The binder covers a surface of strands, loops and the end of a helix on its target, a DUF3558 domain-containing protein from Streptomyces. It is a three-helix minibinder of 63 residues.

Target: MKVVRYVAAVLACVATAAMTTACSSEGTDVPGKFCGALVKKSALSPLLPDGDEVKTQQDGSAATEITCSLNVDGTRVLNSTMRTLDGPLAPEDWDTALSKYKNAKKRHVSFPGTAVIGADGARITAKCQDAAPSDSLLFNIDLFGSQVENSQAGATKLQKFLEDYVPAMTKQLDCTR

Starting binder: NAADYPSLLEIIEVFRTNPEALDLWREARRQARAAGGAPLSEERRAELLRRFFQQLQQQEQQQ

Co-folded model of the target and the binder:
Amino acid sequence: MKVVRYVAAVLACVATAAMTTACSSEGTDVPGKFCGALVKKSALSPLLPDGDEVKTQQDGSAATEITCSLNVDGTRVLNSTMRTLDGPLAPEDWDTALSKYKNAKKRHVSFPGTAVIGADGARITAKCQDAAPSDSLLFNIDLFGSQVENSQAGATKLQKFLEDYVPAMTKQLDCTR
Amino acid sequence: NAADYPSLLEIIEVFRTNPEALDLWREARRQARAAGGAPLSEERRAELLRRFFQQLQQQEQQQ
């Protein structure tokens, strides 16, 4: 069981001895925020490799899109694009997501929306409230580097993070209250 | 040289701090949707946003 390595993952990440990947002090200092949204560290940590430095970036230069990325030691691990969307995605866009992501399938999520989630990414439409500037937000998520197993269990780890992250982002972007 | 087109984050901040602007946007969106008989495509929505913010800037300069 490798949960202990994240518990001991303290600042500087230097407490990890060669045999102590179970040393939770110091794989990765898991952030409590991504893309400006508060996220549970316990949901994010299974998606991250061991490393010394986590950095996030946000780019929102287009009027209808924000892109956020998370890097560990200069290597991109997690990417999220968010677009405003009116109306539903075409069935073809869902089919593309099903073929693109490993072990992807349509999954029931804890928020109003539609989701295709695999082990290395997801496509999600999250429904906005009636007063919002758009009908929904479209998320495209990529998880690089085989951080979770290529299976339904791996896809479930990604889904658990997204069920925390997506509602936080819909609130931050005034899609929901 | 770039188009004077605010980012999505700037657009969200404008709507958060200016409920009147949000109401105007929702009405513009509603009218464009009704005229086309369907939800806006991504391309049509981006174009409408661009024009909407240009018109807001002009109104602010004319006050």

All structures and outcomes here are computed, not measured. Each trial makes substitutions in the binder and is compared with the best design so far.

## Trial 1

Q: Tyrosine goes in place of Leu8, which in helix 1 shares a backbone hydrogen bond with target Ala62 and touches Glu65 and Ile66. Is the predicted binder stronger or weaker?

A: Neither; it is about equivalent, so leucine stays. Tyrosine adds contacts with target Ala63, Thr64 and Thr84, suggesting room for a ring but little reward.

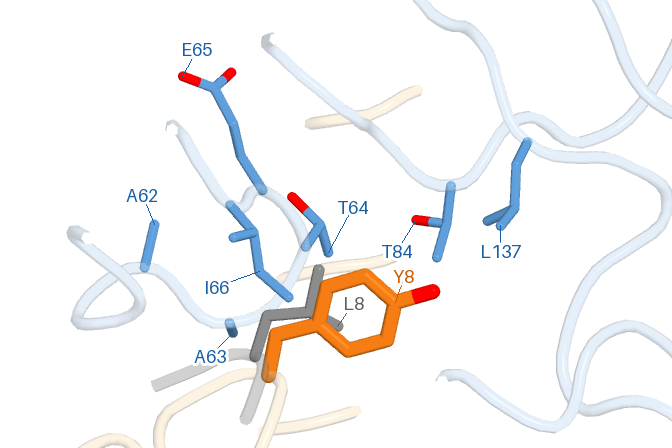
Tyrosine (orange) in place of Leu8 (gray), with target residues including Ala62, Ile66 and Thr84 in blue. Only one of the repeated predictions is pictured each time, with dashes for its possible hydrogen bonds; the discussion ignores those that don't recur across predictions.

## Trial 2

Q: Binder Arg29, in helix 2, forms salt bridges with target Asp86 and Asp135 and bonds to Pro133's backbone. With tryptophan in place of Arg29, is the modelled binder less sticky?

A: Yes, less sticky. Tryptophan hydrogen-bonds to target Asp86, but the binder shifts and loses several Pro133 contacts. This acidic patch probably needs the positive charge.

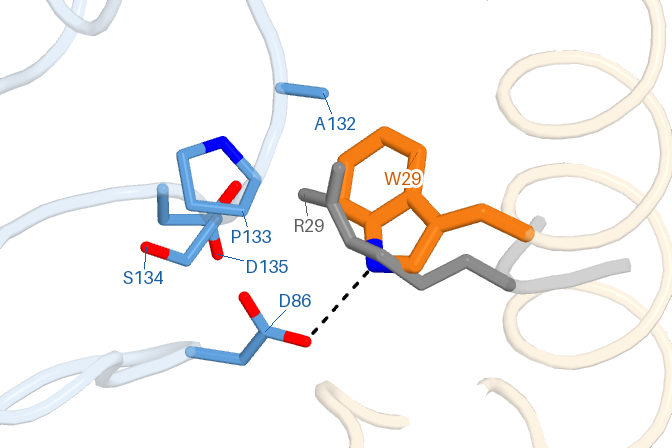
Tryptophan in place of Arg29, with target Asp86, Pro133 and Asp135.

## Trial 3

Q: Binder Ser7, just before helix 1, touches target Ser61; binder Leu9 touches target Ile66; binder Leu49, in helix 3, has no steady partner. Do leucine in place of Ser7, arginine in place of Leu9 and methionine in place of Leu49 compromise predicted binding?

A: They don't; they strengthen it, and all three carry forward. Leu7 adds target Ala62, and Met49 reaches target Ala63. Arg9 keeps target Ile66 while hydrogen-bonding to Gln58, Gln172 and Cys35's backbone. Its long stem and polar tip seem well suited, though no substitution earns the credit alone.

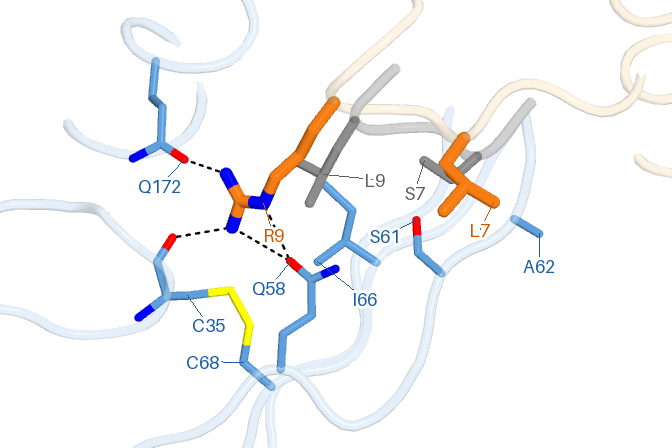
Arginine in place of Leu9 and leucine in place of Ser7, with target Cys35, Gln58, Ser61 and Gln172.

## Trial 4

Q: Binder Leu8 lies against target Thr64 to Ile66, Ile11 touches target Ala63, and Ala46 grazes target Ala63 and Thr64. With arginine in place of Leu8, phenylalanine in place of Ile11 and methionine in place of Ala46, is predicted binding stronger or weaker?

A: Much weaker, with no reliable placement of the binder. Burying a charge at position 8 is one possible cause.

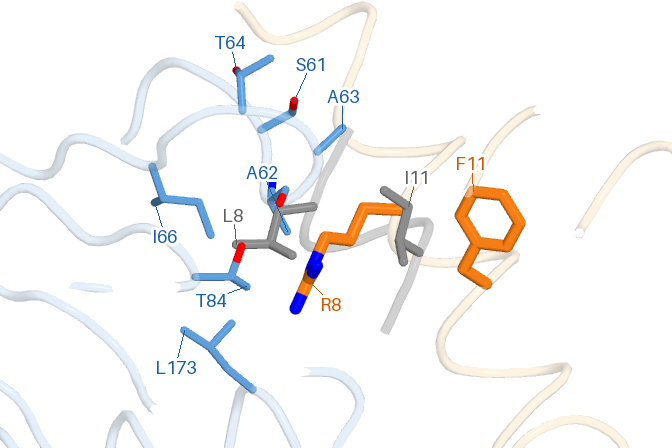
Arginine in place of Leu8 and phenylalanine in place of Ile11, with target Ala63 and Ile66.

## Trial 5

Q: Binder Arg9 bonds to target Cys35, Gln58 and Gln172; binder Asn1 and Glu13 lack steady partners. With glutamine in place of Asn1, isoleucine in place of Arg9 and aspartate in place of Glu13, does predicted stickiness fall?

A: Yes, sharply. Ile9 still touches target Ile66 but cannot make arginine's hydrogen bonds, the likeliest cost.

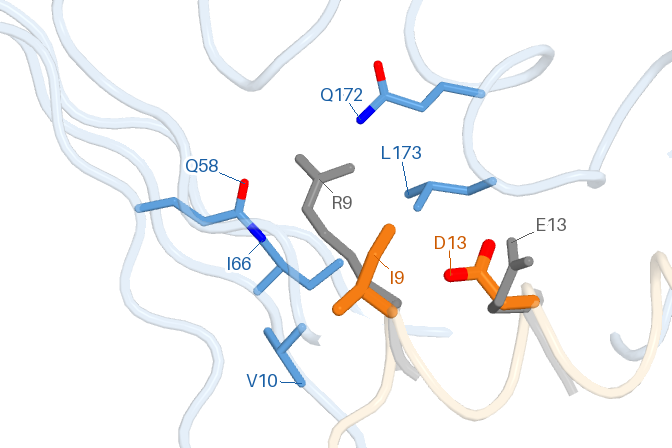
Isoleucine in place of Arg9 and aspartate in place of Glu13, overlaid beside target Gln58, Ile66 and Gln172.

## Trial 6

Q: Binder Tyr5 has no steady contact, Phe15 rests on target Pro133, and Glu42 pairs with target Arg83. Do phenylalanine in place of Tyr5, tryptophan in place of Phe15 and aspartate in place of Glu42 compromise predicted binding?

A: Yes, it is compromised. Trp15 keeps target Pro133, while the shorter Asp42 keeps its salt bridge but no longer lies against target Arg83, which may contribute.

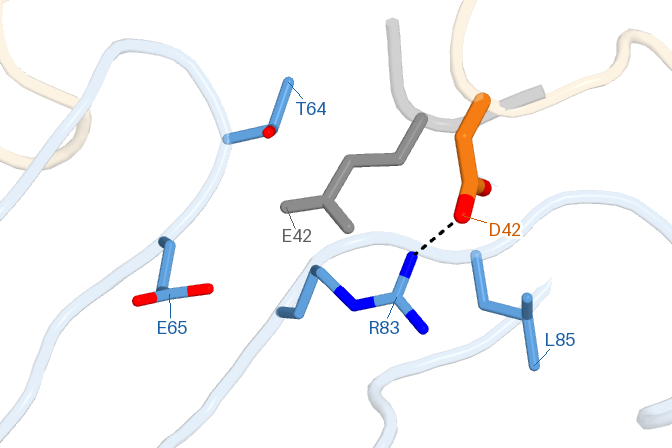
Aspartate in place of Glu42, with target Glu65 and Arg83.

## Trial 7

Q: Binder Arg9 and Glu42 hold their polar partners, and loop residue Leu40 brushes target Asp86. With valine in place of Arg9, phenylalanine in place of Leu40 and valine in place of Glu42, is the predicted binder stronger or weaker?

A: Far weaker. Phe40 leans on target Asp86, but the valines give up hydrogen bonds and a salt bridge, and binder Leu8 loses its backbone bond. These losses probably outweigh the added packing.

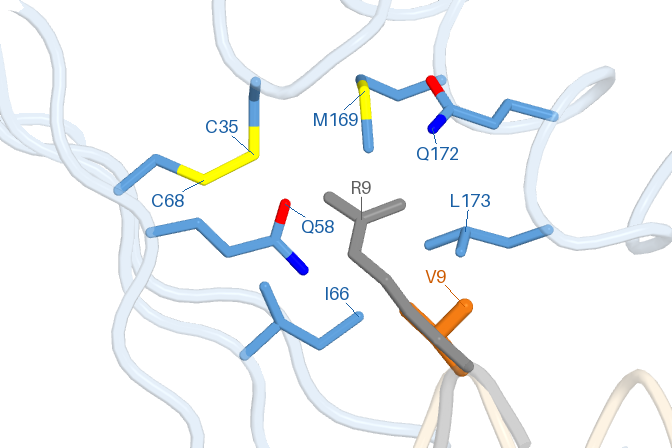
Valine in place of Arg9, with target Gln58, Ile66 and Gln172.

## Trial 8

Q: Binder Leu22, in helix 2, rests on target Pro133. With phenylalanine in place of Leu22, is the modelled binder less sticky?

A: Yes, less sticky. The ring touches target Ala131 and Ala132 as well as Pro133, so contacts alone do not explain the decline.

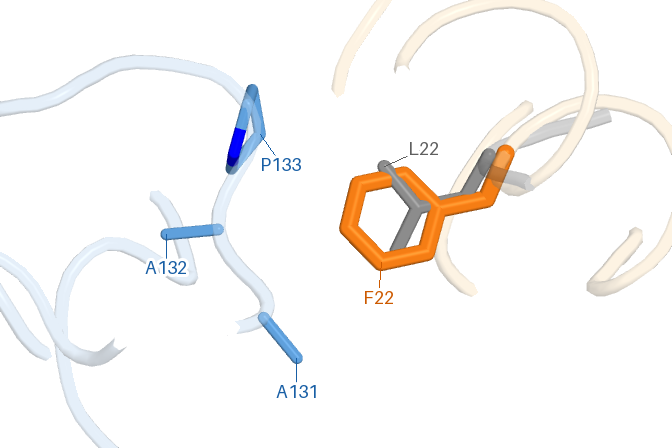
Phenylalanine in place of Leu22, with target Ala131, Ala132 and Pro133.

## Trial 9

Q: Does proline in place of Leu22, at that same contact with target Pro133, compromise predicted binding?

A: Yes, severely, and no dependable complex emerges. Proline lacks a backbone amide hydrogen and may distort helix 2.

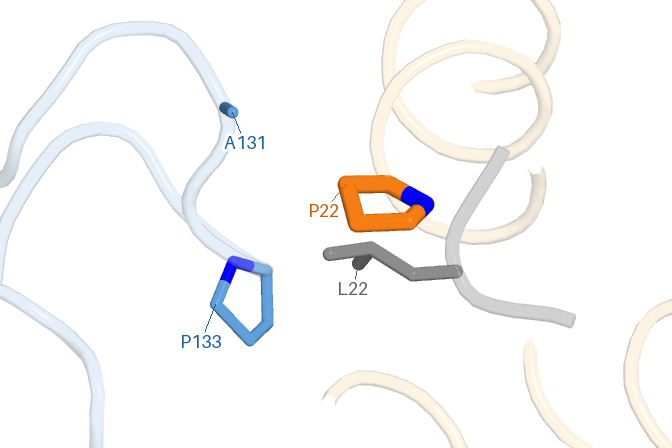
Proline in place of Leu22, with target Ala131 and Pro133.

## Trial 10

Q: Binder Arg45, in helix 3, hydrogen-bonds to target Thr84 and lies along Leu85 and Asp86. Does lysine in place of Arg45 give a stronger or weaker predicted binder?

A: A far weaker one. Lysine keeps only the bond to target Thr84's backbone, and binder Leu8 loses its bond to target Ala62. The charge is unchanged, so lost packing may be responsible.

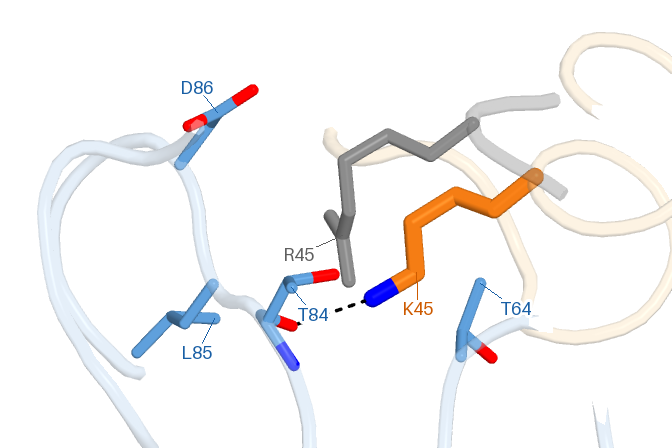
Lysine in place of Arg45, with target Thr84, Leu85 and Asp86.

## Trial 11

Q: With methionine in place of Arg45, beside that same target stretch from Thr84 to Asp86, is the modelled binder less sticky?

A: No, it becomes stickier and is now the best design so far. Met45 rests on target Asp86 without bonding to Thr84. Asp86 gains a salt bridge from binder Arg33 and a backbone hydrogen bond from binder Leu40. A neutral chain may preserve packing while freeing the aspartate for other partners.

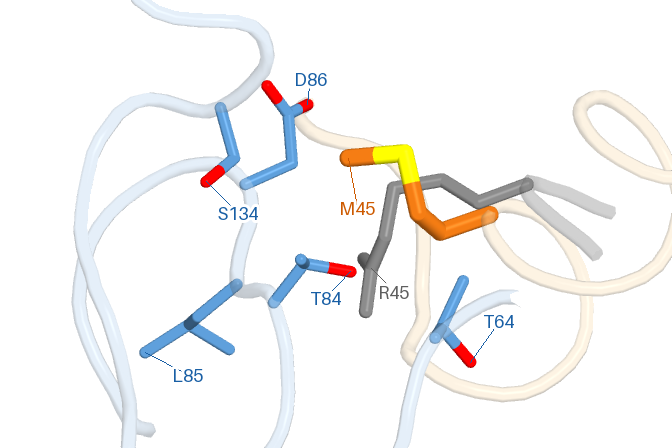
Methionine in place of Arg45, with target Thr84, Leu85 and Asp86.

## Trial 12

Q: Binder Leu8 bonds to target Ala62, Arg29 bridges target Asp86 and Asp135, and Leu40 bonds to target Asp86. Do threonine in place of Leu8, leucine in place of Arg29 and histidine in place of Leu40 compromise predicted binding?

A: Yes, badly, leaving the binder's position uncertain. Losing Arg29's charge is a plausible cause, as in trial 2, but is not isolated here.

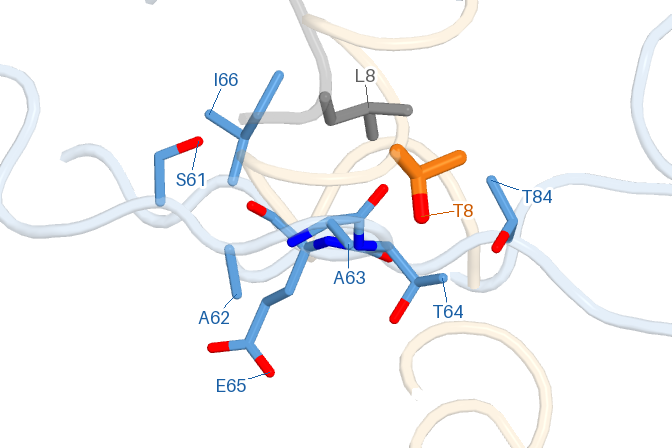
Threonine in place of Leu8, laid onto the earlier pose beside target Ala62 and Ile66.

## Trial 13

Q: Binder Arg9 bonds to target Cys35, Gln58 and Gln172; binder Ala46 touches target Thr64, and Arg50 skims target Ala63. With tyrosine in place of Arg9, leucine in place of Ala46 and glutamate in place of Arg50, is predicted binding stronger or weaker?

A: Much weaker. Tyr9 keeps target Cys35 and Gln172 but misses Gln58, and the other new residues find no steady partner. Binder Leu8 loses its backbone bond and Arg29 its bridge to target Asp135, suggesting a wider disturbance.

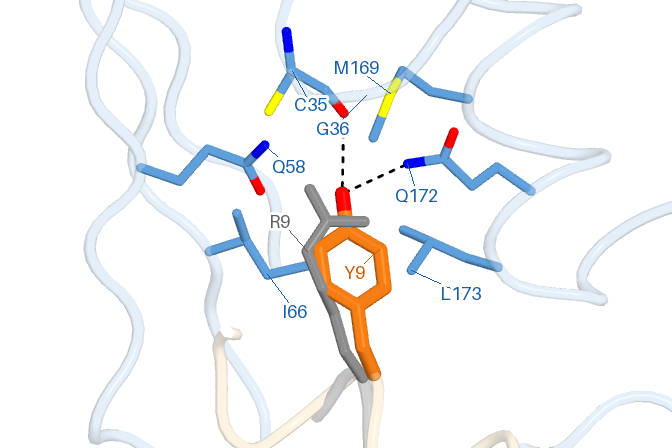
Tyrosine in place of Arg9, with target Cys35, Gln58 and Gln172.

## Trial 14

Q: With aspartate in place of Ala46, which sits in helix 3 against target Thr64, is the modelled binder less sticky?

A: No, about equally sticky, so alanine stays. Aspartate hydrogen-bonds to target Thr64 and Ala63's backbone, perhaps just repaying the cost of stripping water from its charge.

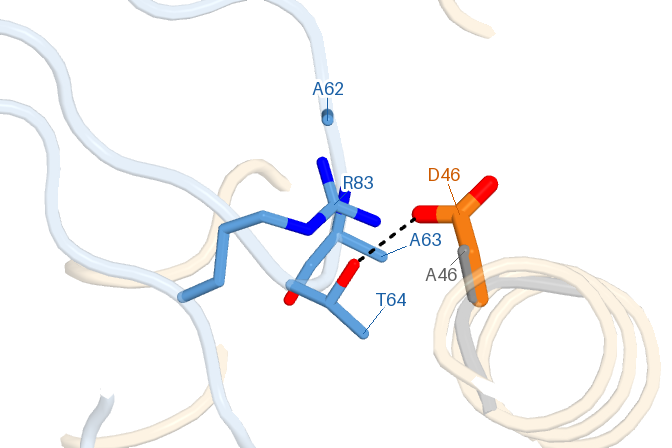
Aspartate in place of Ala46, overlaid beside target Ala63 and Thr64.

## Trial 15

Q: Binder Pro6 grazes target Ala62 and Ala63, binder Asn18 has no steady contact, and Leu22 touches target Pro133. Do tyrosine in place of Pro6, aspartate in place of Asn18 and phenylalanine in place of Leu22 compromise predicted binding?

A: Yes, greatly. Tyr6 gains a backbone bond with target Ala63 and Phe22 reaches target Ala132, but binder Arg16 loses its salt bridge to target Asp174. That loss may compound the phenylalanine penalty from trial 8.

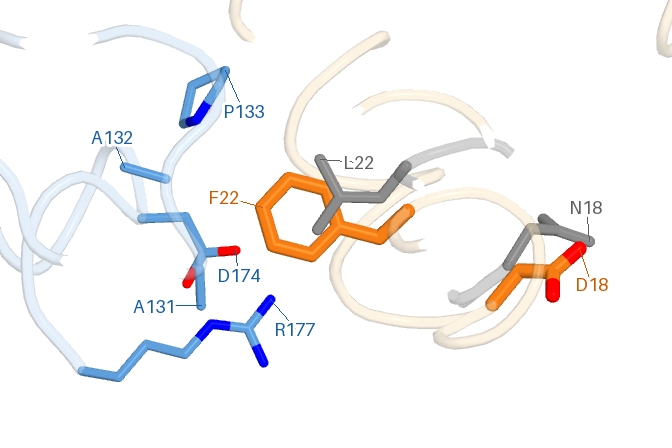
Phenylalanine in place of Leu22 and aspartate in place of Asn18, with target Pro133 and Asp174.

## Trial 16

Q: Binder Arg33 bridges target Asp86 and Asp135, Pro39 covers target Asp86 and Gly87, and Ala46 touches target Thr64. With lysine in place of Arg33, arginine in place of Pro39 and glutamine in place of Ala46, is the predicted binder stronger or weaker?

A: Weaker. Arg39 bonds to target Pro88's backbone and Gln46 keeps target Thr64, but Lys33 holds only target Asp86. Binder Leu8 and Leu40 also lose their backbone bonds, so several losses may contribute.

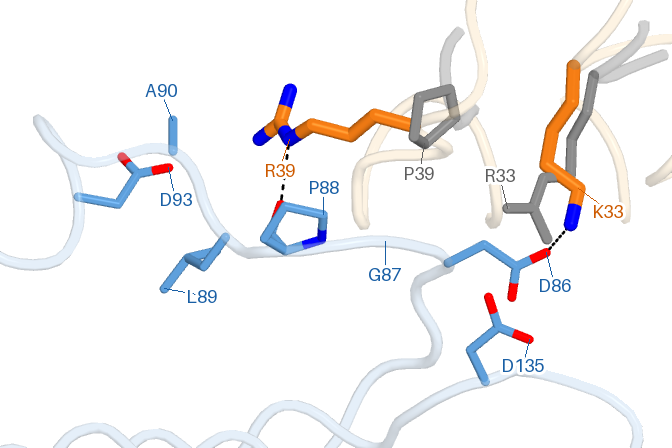
Arginine in place of Pro39 and lysine in place of Arg33, with target Asp86, Pro88 and Asp135.

## Trial 17

Q: Binder Leu7, Leu8 and Ile11 together cover target Ser61 to Ile66. With threonine in place of Leu7, tyrosine in place of Leu8 and phenylalanine in place of Ile11, does predicted stickiness fall?

A: No, it is about equal, and none carries forward. Tyr8 reaches target Met82 and Leu173, while Thr7 loses target Ala62 and Phe11 loses target Ala63. Gains and losses may cancel.

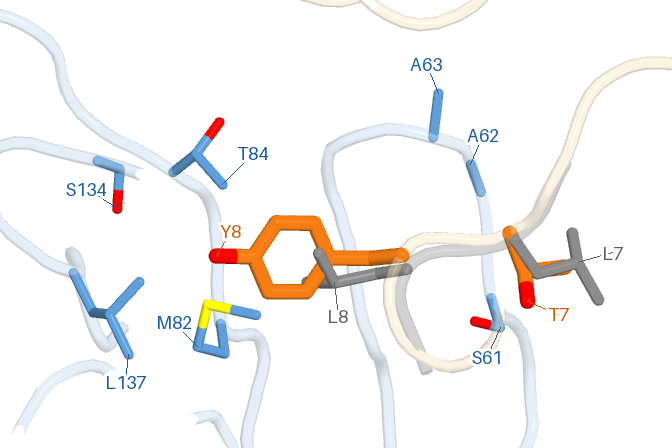
Tyrosine in place of Leu8 and threonine in place of Leu7, with target Ser61, Ala62 and Met82.

## Trial 18

Q: Binder Arg16 pairs with target Asp174, Arg26 bonds to target Asp130's backbone, and Glu42 pairs with target Arg83. Do leucine in place of Arg16, glutamate in place of Arg26 and histidine in place of Glu42 compromise predicted binding?

A: Yes, heavily, with no trustworthy bound arrangement. Removing charge pairs and putting an acid near target Asp130 could both contribute.

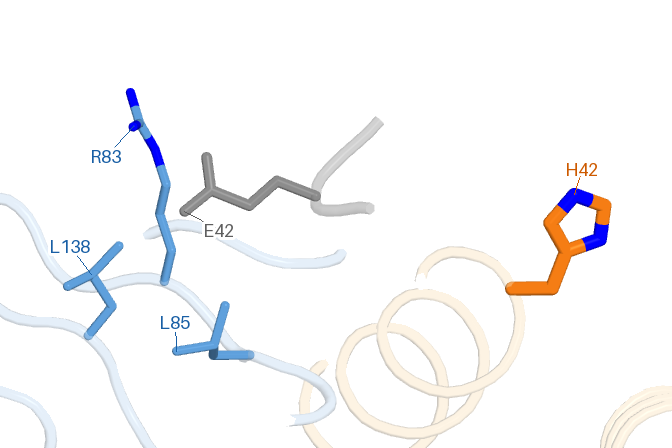
Histidine in place of Glu42, laid onto the earlier pose beside target Arg83.

## Trial 19

Q: With Met45 now in the binder, Leu22 still rests on target Pro133. Does phenylalanine in place of Leu22 give a stronger or weaker predicted binder?

A: A weaker one. The ring again adds target Ala131 and Ala132, while binder Arg26 loses its bond to target Asp130. Leucine may simply fit this loop better.

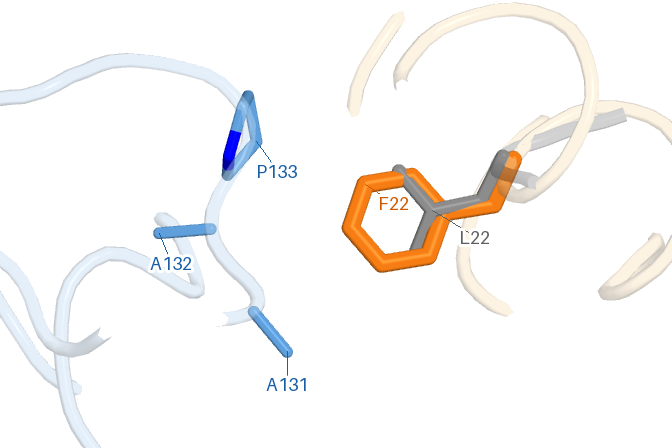
Phenylalanine in place of Leu22, overlaid beside target Ala131, Ala132 and Pro133.

## What this target wants

The best design overall comes from trial 11 and carries Leu7, Arg9, Met45 and Met49. It is predicted to bind far better than the start, with a confidently modelled interface.

Final binder: NAADYPLLREIIEVFRTNPEALDLWREARRQARAAGGAPLSEERMAELMRRFFQQLQQQEQQQ

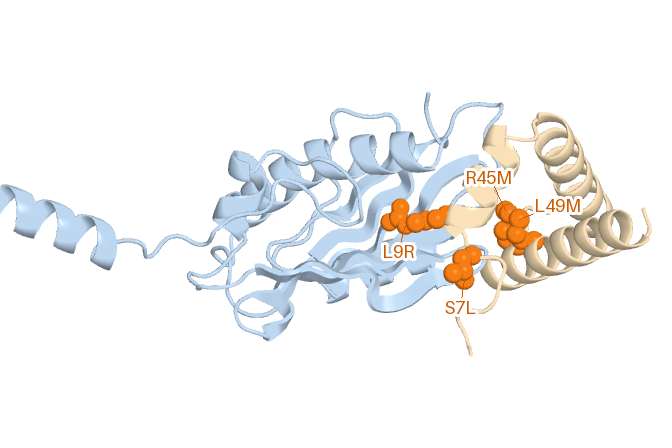
The final complex, with the target pale blue, the binder pale orange and substituted side chains as orange spheres.

In helix 1, the predictions favor leucine or tyrosine at position 8, with its backbone bonded to target Ala62. They favor arginine at 9, combining packing on target Ile66 with hydrogen bonds, although that position only changes alongside others.

In helix 2, they favor arginines at 29 and probably 33, facing target Asp86 and Asp135, and leucine at 22, which joins binder Phe15 and Trp25 around target Pro133. In helix 3, methionine at 45 fares better than arginine or lysine. The salt bridges from binder Arg16 to target Asp174 and from binder Glu42 to target Arg83 look worth keeping, though neither is tested alone.

The predictions argue against phenylalanine or proline at 22, tryptophan at 29, lysine at 45 and, less certainly, a charge at 8 or a short hydrophobic side chain at 9.